Mutations in a minibinder designed against a Desulfobacteraceae glyoxalase

The site on this glyoxalase from Desulfobacteraceae poses a mixed chemical problem. Its strands offer backbone hydrogen bonds and hydrophobic side chains, but acidic and basic residues lie among and around them, so a binder must cover nonpolar surface while accommodating charges of both signs. All structures and outcomes described here are computed, and remain plausible predictions that no measurement has verified.

Target sequence: MPDKKIITTNMILYCRNWKKTVQFYRDILRFPIRFSSDWFYEFSLNESSRLSIADENRSSIKAPLCKGLTITMQVEDIDATWSDFSGMQLNPTPIQSHPWHAKVFYIVDPEGHRLEIWQETKEYHTK

Starting design, an 81-residue minibinder that serves as the first lead: GRREYVADLDGFRITFTVVRIPEEGPNWVRVKIVIEDADGTRSPPLLFSADLSVDVDLHFSVDDSDGDRYFYRARLGDLRN

In silico complex, binder last:
């Protein structure tokens, strides 16, 4: 009997400004493309997590305004990422430290999603 | 507060953990979604923050080892109530 095992998870954003939002992730952030079509791009965030950008206008799904949503992405080197994003004129917020041993900054995509970029500090202890 | 919601769908157990984050605003929450297969193996968590003063739908999918993809929709307005 085959047992289902989870391999990847994928967060899907239905966007009204689809083309510009895809260009942001593909051309500016340069996330690797896992799959693409003329209405759907799936990007790899790491080995097991994906982010997909779907065209709301070509789907039966009508998402509410995405202004209230923050997407969290972990990076290995937040200082280097911040410098890169600043040099790309993405207007990243200043890096802040949190009590749970994380450094964090934010950018906003063309659809209005806030992206939370974070790094675990050296002393952080997962479970 | 912290609230937890569980759904059993397609042989997965999907757990939503919802925690208020008042520093972001009075209706802001952090949502963690963990998908657990039948063997108890857990997905990496899907992490979001959301402002529940507006309608927010979360769309996500899971790929399994057989190459099947399962699509899910979570309407966060239902969590407000």
């Amino acid at each position: 009997m085959p047992d289902k095992k989870i391999i990847t998870t994928n967060m899907i954003l239905y966007c009204r400004n689809w083309k510009k939002t895809v260009q942001f992730y593909r051309d500016i952030l340069r996330f690797p493309i896992r799959f693409s079509s003329d209405w759907f791009y799936e990007f790899s965030l790491n080995e097991s997590s994906r982010l997909s950008i779907a065209d709301e206008n070509r789907s039966s799904i009508k998402a509410p305004l995405c202004k209230g949503l923050t997407i969290t992405m972990q990076v290995e080197d937040i200082d280097a990422t911040w410098s890169d994003f600043s040099g790309m004129q993405l207007n990243p917020t200043p890096i802040q430290s949190h009590p749970w041993h994380a450094k964090v900054f934010y950018i906003v995509d063309p659809e209005g999603h806030r992206l939370e970029i974070w790094q675990e500090t050296k002393e952080y202890h997962t479970k | 507060g912290r609230r937890e919601y569980v759904a059993d769908l397609d042989g997965f157990r999907i757990t939503f953990t919802v925690v208020r984050i008042p520093e972001e605003g009075p209706n802001w929450v952090r949502v963690k979604i963990v998908i657990e297969d039948a063997d108890g193996t857990r997905s990496p968590p899907l992490l979001f923050s959301a402002d529940l003063s507006v309608d927010v739908d979360l769309h996500f999918s899971v790929d399994d080892s057989d190459g099947d993809r399962y699509f899910y929709r979570a309407r966060l307005g239902d969590l407000r109530n």

Mutations always refer to the binder, and each trial is made on the current lead and compared with it.

Trial 1. D39Y leaves predicted affinity about the same. In a binder loop, Asp39 forms a salt bridge with target Lys5 but also sits near the like charge of target Asp3. Tyrosine packs against both, while binder Asp10 and Ser43 lose their contacts with target Lys4 and Ile6, respectively. Removing an attraction and a repulsion together may roughly cancel out. The mutation is not kept.

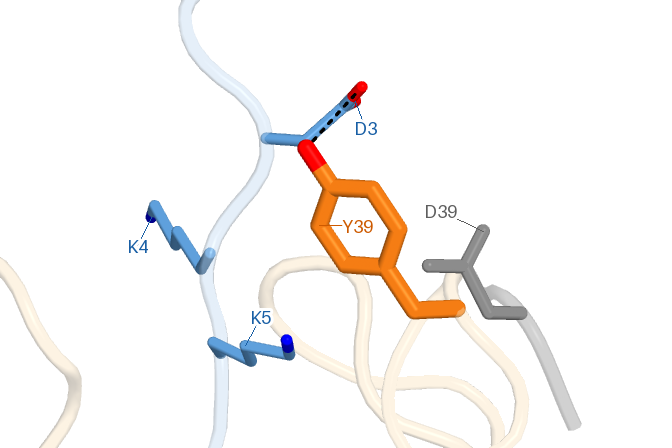
D39Y with target Asp3, Lys4 and Lys5, showing the old side chain in gray, the new one in orange and the target's residues in blue. Each close-up shows one of several predicted models, with close polar atoms joined by dashes; the text follows the consensus of the predictions, so the two can differ.

Trial 2. With T41L+F48I, predicted binding is essentially unchanged. Binder loop position 41 only grazes target Ile6 as either residue. On the binder's fourth strand, Ile48 packs against target Met11 and Leu69 as phenylalanine did, although binder Leu46 loses contact with target Thr9. This hydrophobic patch seems not to require an aromatic ring. Neither mutation is retained.

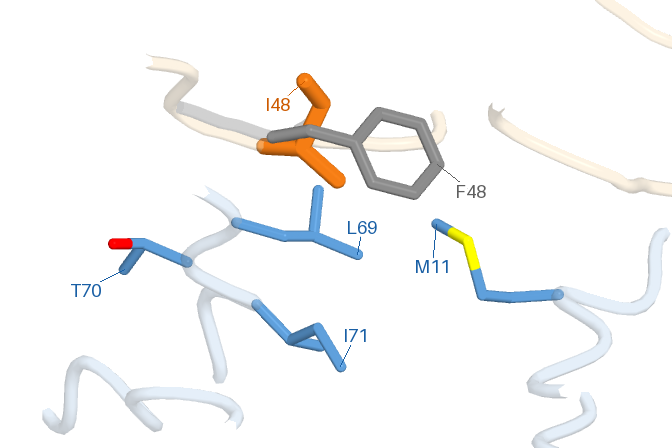
F48I with target Met11, Leu69, Thr70 and Ile71.

Trial 3. R30E+T41L is predicted to bind more weakly. Arg30, on the binder's third strand, forms a salt bridge with target Glu116, whereas glutamate has the wrong charge for that partner and finds no stable contact. Leu41 again only brushes target Ile6. Since T41L was tolerated in trial 2, the charge reversal is the likelier cause. The current lead stands.

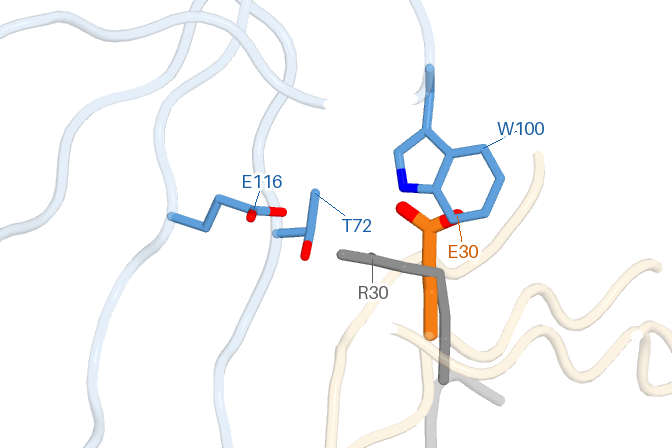
R30E with target Thr72, Trp100 and Glu116.

Trial 4. Predicted affinity falls with I35K+Y70S. Lys35, on the third strand, preserves the isoleucine's packing on target Ile6 and adds packing and a hydrogen bond with target Thr9. On the sixth strand, Ser70 gives up the tyrosine's contact with target Lys4. Binder Asp10 and Phe12 also lose that lysine, and binder Asp37 no longer packs on target Ile6. The hold on the target's N-terminal segment appears to loosen, though neither mutation can be singled out. Both are discarded.

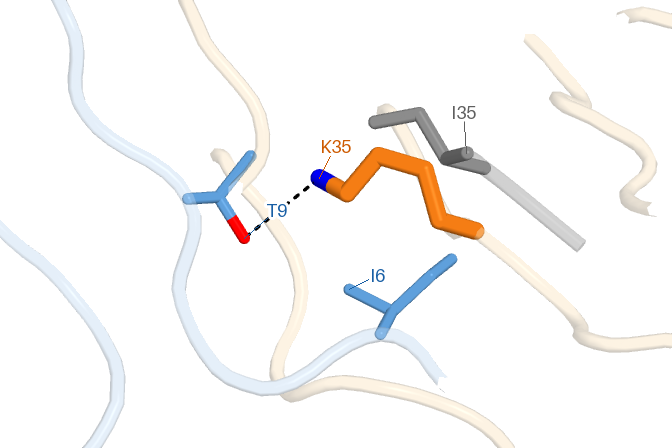
I35K with target Ile6 and Thr9.

Trial 5. E24K+I35V is predicted to diminish binding. Glu24, in a binder loop, forms a salt bridge with target Arg114, and lysine replaces this with two positive charges in proximity. Binder Val35 still packs on target Ile6, with a smaller side chain. Repulsion is the more evident explanation, but the valine may contribute. The pair is dropped.

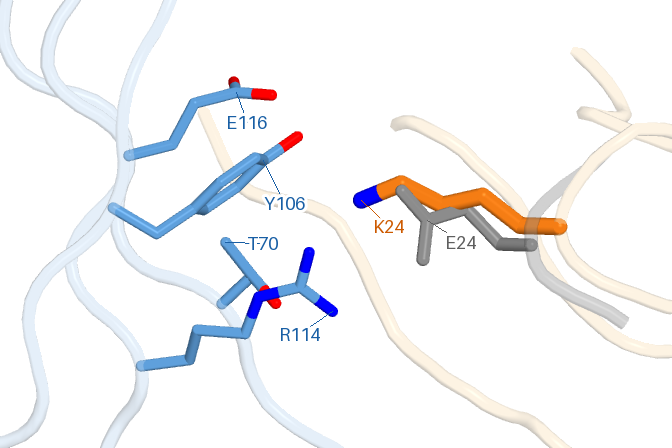
E24K with target Thr70, Tyr106, Arg114 and Glu116.

Trial 6. For D55S+D63V, predicted affinity decreases. Binder loop position 55 is peripheral: aspartate skims target Leu65, and serine skims target Pro64 as well. On the fifth strand, Val63 keeps the backbone hydrogen bonds to target Ile7 and Thr8, but loses both the aspartate's additional hydrogen bond to Thr8 and its unfavorable proximity to target Glu42. Binder Leu46 also slips off target Thr9. These mixed changes do not identify a cause, and the current lead is unchanged.

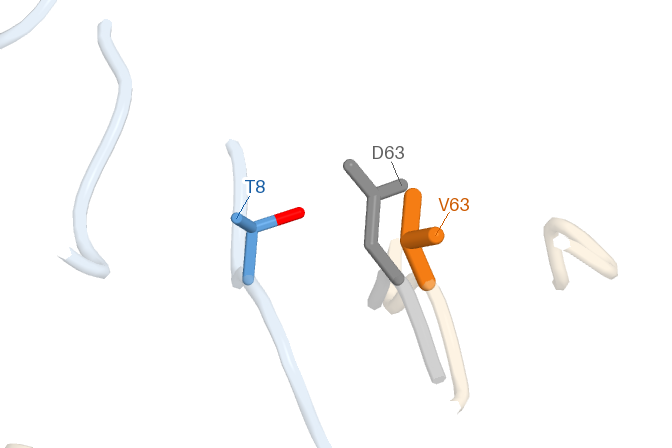
D63V with target Thr8.

Trial 7. S49M is predicted to boost binding. Ser49, on the fourth strand, engages target Thr70 only through a backbone hydrogen bond. Methionine keeps that bond and adds packing against target Thr70 and Tyr106. Its long, flexible, nonpolar side chain probably covers surface that serine cannot reach, outweighing the packing lost between binder Leu46 and target Thr9 and between binder Phe48 and target Met11. This design becomes the current lead.

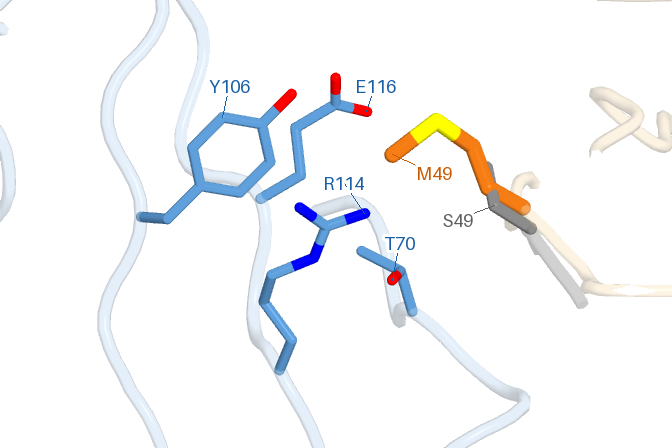
S49M with target Thr70, Tyr106, Arg114 and Glu116.

Trial 8. The D64W+R69Y variant is predicted to bind more weakly. On the fifth strand, Asp64 packs on target Lys4, and tryptophan extends this to target Lys5 and Ile6, while binder Phe12 and Asp37 lose their contacts with Ile6. On the sixth strand, Tyr69 has no persistent partner, whereas arginine formed a salt bridge with target Glu42 near the like charge of target Arg50. Gains elsewhere, including binder Glu23 against target Trp100, do not compensate. The bulky indole may displace its neighbors, but its effect is not isolated. Neither mutation is carried forward.

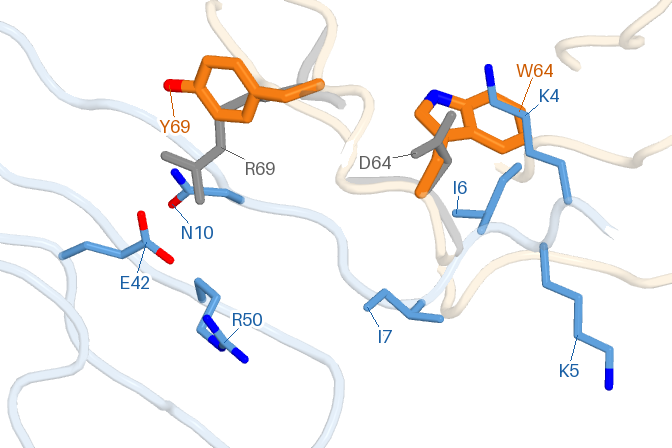
D64W+R69Y with target Lys4, Lys5, Ile6, Glu42 and Arg50 among the residues drawn.

Trial 9. K32R makes no appreciable difference to predicted affinity. Neither side chain at this position on the binder's third strand makes lasting contact with the target, and the charge is conserved. The lysine stays.

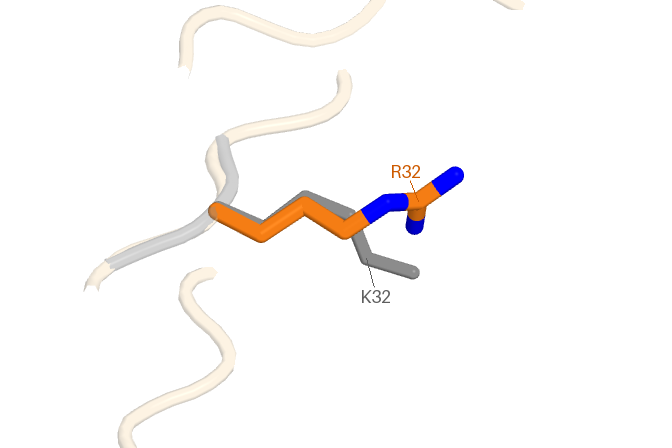
K32R, with no target residue close enough to be drawn.

Trial 10. Predicted affinity holds steady with D63E+S65W. Binder Glu63 keeps the backbone pairing and remains near target Glu42, trading the additional hydrogen bond to target Thr8 for packing on target Ile7. In the adjoining binder loop, Trp65 retains the backbone pairing with target Lys5 but loses the serine's second hydrogen bond to that backbone and its packing on target Ile7. The preserved main-chain bonds may explain the tolerance. The pair is not adopted.

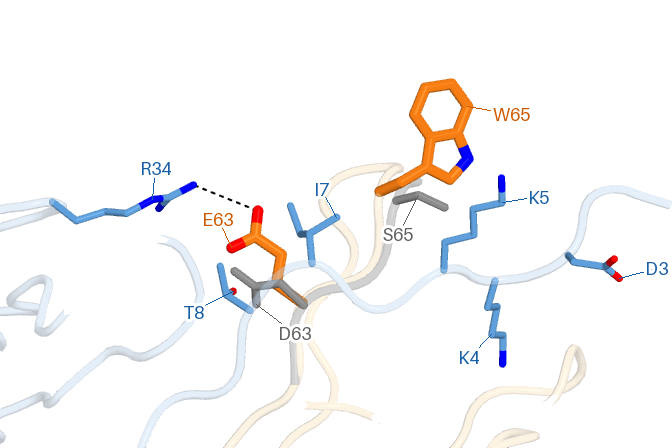
D63E+S65W with target Lys5, Ile7, Thr8 and Arg34 among the residues drawn.

Trial 11. With R30P, predicted affinity falls sharply. The salt bridge from binder Arg30 to target Glu116 disappears, as in trial 3, and proline makes no stable contact. Added packing by binder Trp28, Leu46 and Phe48 does not make up for it. Proline also lacks an amide hydrogen and restricts the backbone, so distortion of the third strand may explain why the loss is so large. Arg30 is retained.

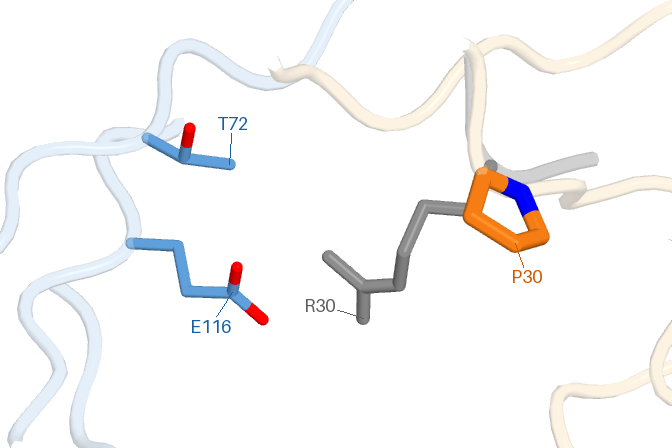
R30P with target Thr72 and Glu116.

Trial 12. D63H is predicted to bind about as tightly as the current lead. Histidine keeps the backbone bonds to target Ile7 and Thr8, and sheds both the additional Thr8 hydrogen bond and the like-charge pairing with target Glu42. Elsewhere, binder Glu24 gains a hydrogen bond to target Tyr106, and binder Leu46 and Phe48 recover packing. The aspartate's side-chain bond thus seems dispensable, and its loss alone is unlikely to explain trial 6. The mutation is not kept.

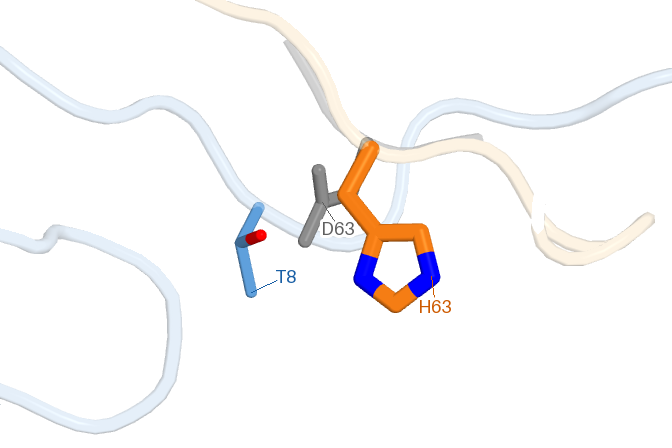
D63H with target Thr8.

Trial 13. P44A+R69T has little effect on predicted binding. Binder loop residue Pro44 packs on target Ser48, whereas alanine only lightly touches target Thr9, Ser48 and Ser49. Binder Thr69 loses both the salt bridge to target Glu42 and the repulsion from target Arg50, which may offset each other. This tolerance points toward D64W as the liability in trial 8, without proving it. The current lead remains.

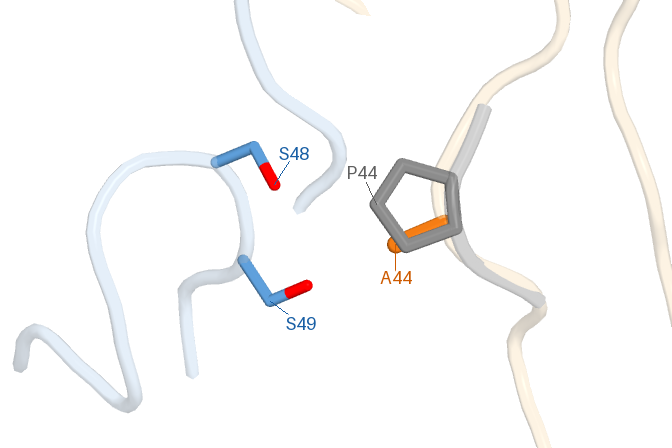
P44A with target Ser48 and Ser49.

Trial 14. Predicted affinity increases with H59Y+D66N. On the fifth strand, Tyr59 has the same partners as histidine, pairing with the backbone of target Ile12 and packing on target Tyr14 and Ile61. In a binder loop, Asn66 grazes target Pro2 and Lys4, where aspartate had no consistent contact. Binder Leu58 gains packing on target Leu69, and binder Arg69 is no longer close to target Arg50. The larger ring may cover its partners better, but the two mutations cannot be credited separately. Both enter the current lead.

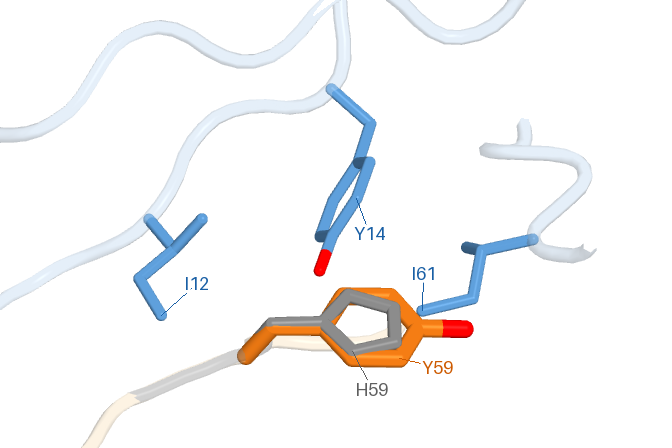
H59Y with target Ile12, Tyr14 and Ile61.

Trial 15. Y59N+D63V is predicted to bind more weakly. Binder Asn59 keeps the backbone bond and the contact with target Tyr14, but no longer reaches target Ile61, which both rings did. Binder Val63 again makes only backbone bonds. Reduced packing is a plausible cause, although valine also appeared in the weakening pair of trial 6 and may share responsibility. Both mutations are set aside.

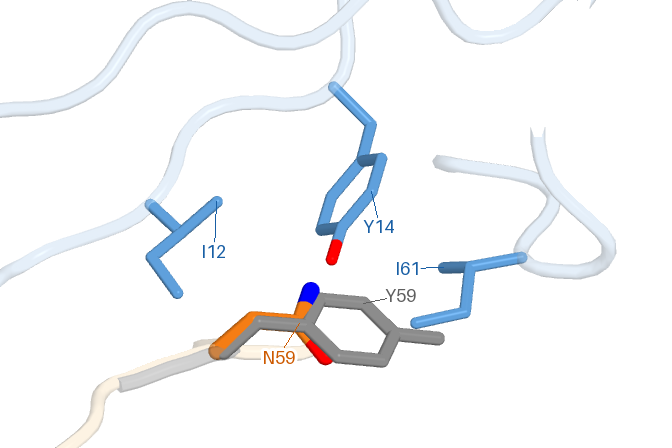
Y59N with target Ile12, Tyr14 and Ile61.

Trial 16. D64E is predicted to diminish binding. Glutamate keeps the packing on target Lys4 and adds a salt bridge to it. However, binder Asp39 loses its salt bridge to target Lys5, and binder Ser65 stops packing on target Lys5 and Ile7. As with tryptophan, a larger side chain here seems to gain local contact at its neighbors' expense. Asp64 is kept.

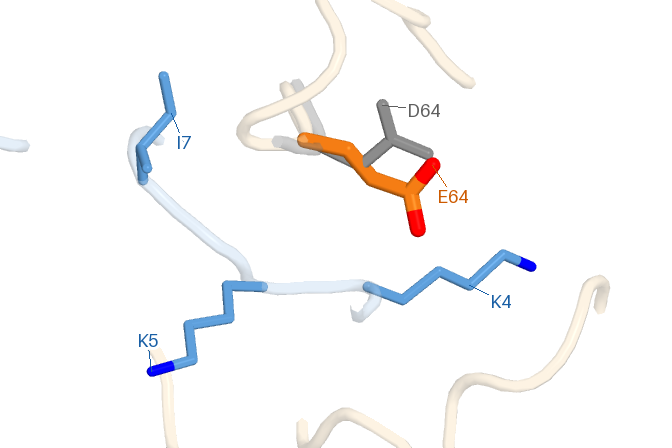
D64E with target Lys4, Lys5 and Ile7.

The best design overall is that of trial 14, carrying S49M+H59Y+D66N. It is predicted to bind much more tightly than the starting design, and its interface is modelled with confidence.

Final sequence: GRREYVADLDGFRITFTVVRIPEEGPNWVRVKIVIEDADGTRSPPLLFMADLSVDVDLYFSVDDSNGDRYFYRARLGDLRN

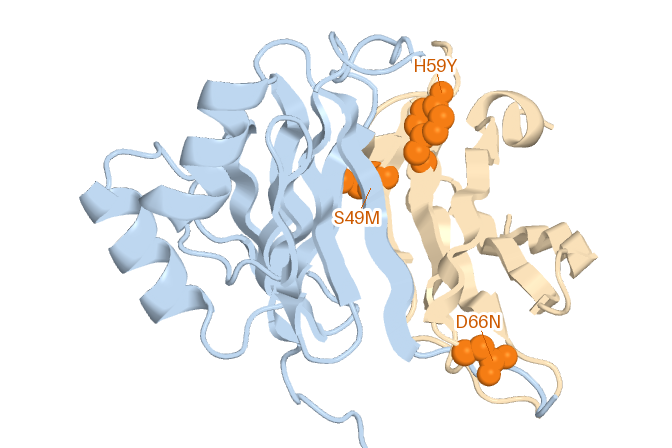
The whole final complex, with the target in pale blue, the binder in pale orange and the side chains that differ from the start as orange spheres.

For this target, the predictions favor a binder that pairs its backbone along two stretches: binder residues 59 to 65 against target Lys5 to Ile12, and binder residues 47 to 51 against target Gly68 to Thr72. On that framework they favor a long nonpolar side chain at binder position 49 to cover target Thr70 and Tyr106, a hydrophobic one at 48 for target Met11 and Leu69, and probably an aromatic ring at 59 for target Tyr14 and Ile61. Binder Arg30 and Glu24 supply the apparently preferred charges opposite target Glu116 and Arg114. Binder Phe12, Ile35, Asp37, Asp64 and Tyr70 hold target Lys4 to Ile6 and seem best preserved as a group, while the salt bridges at binder positions 39 and 69, each near a like charge, appear expendable.

The predictions disfavor proline at binder position 30 most strongly, and also argue against a larger side chain at 64. With less certainty, because these mutations came only in pairs, they disfavor charge reversal at 24 or 30 and valine at 63.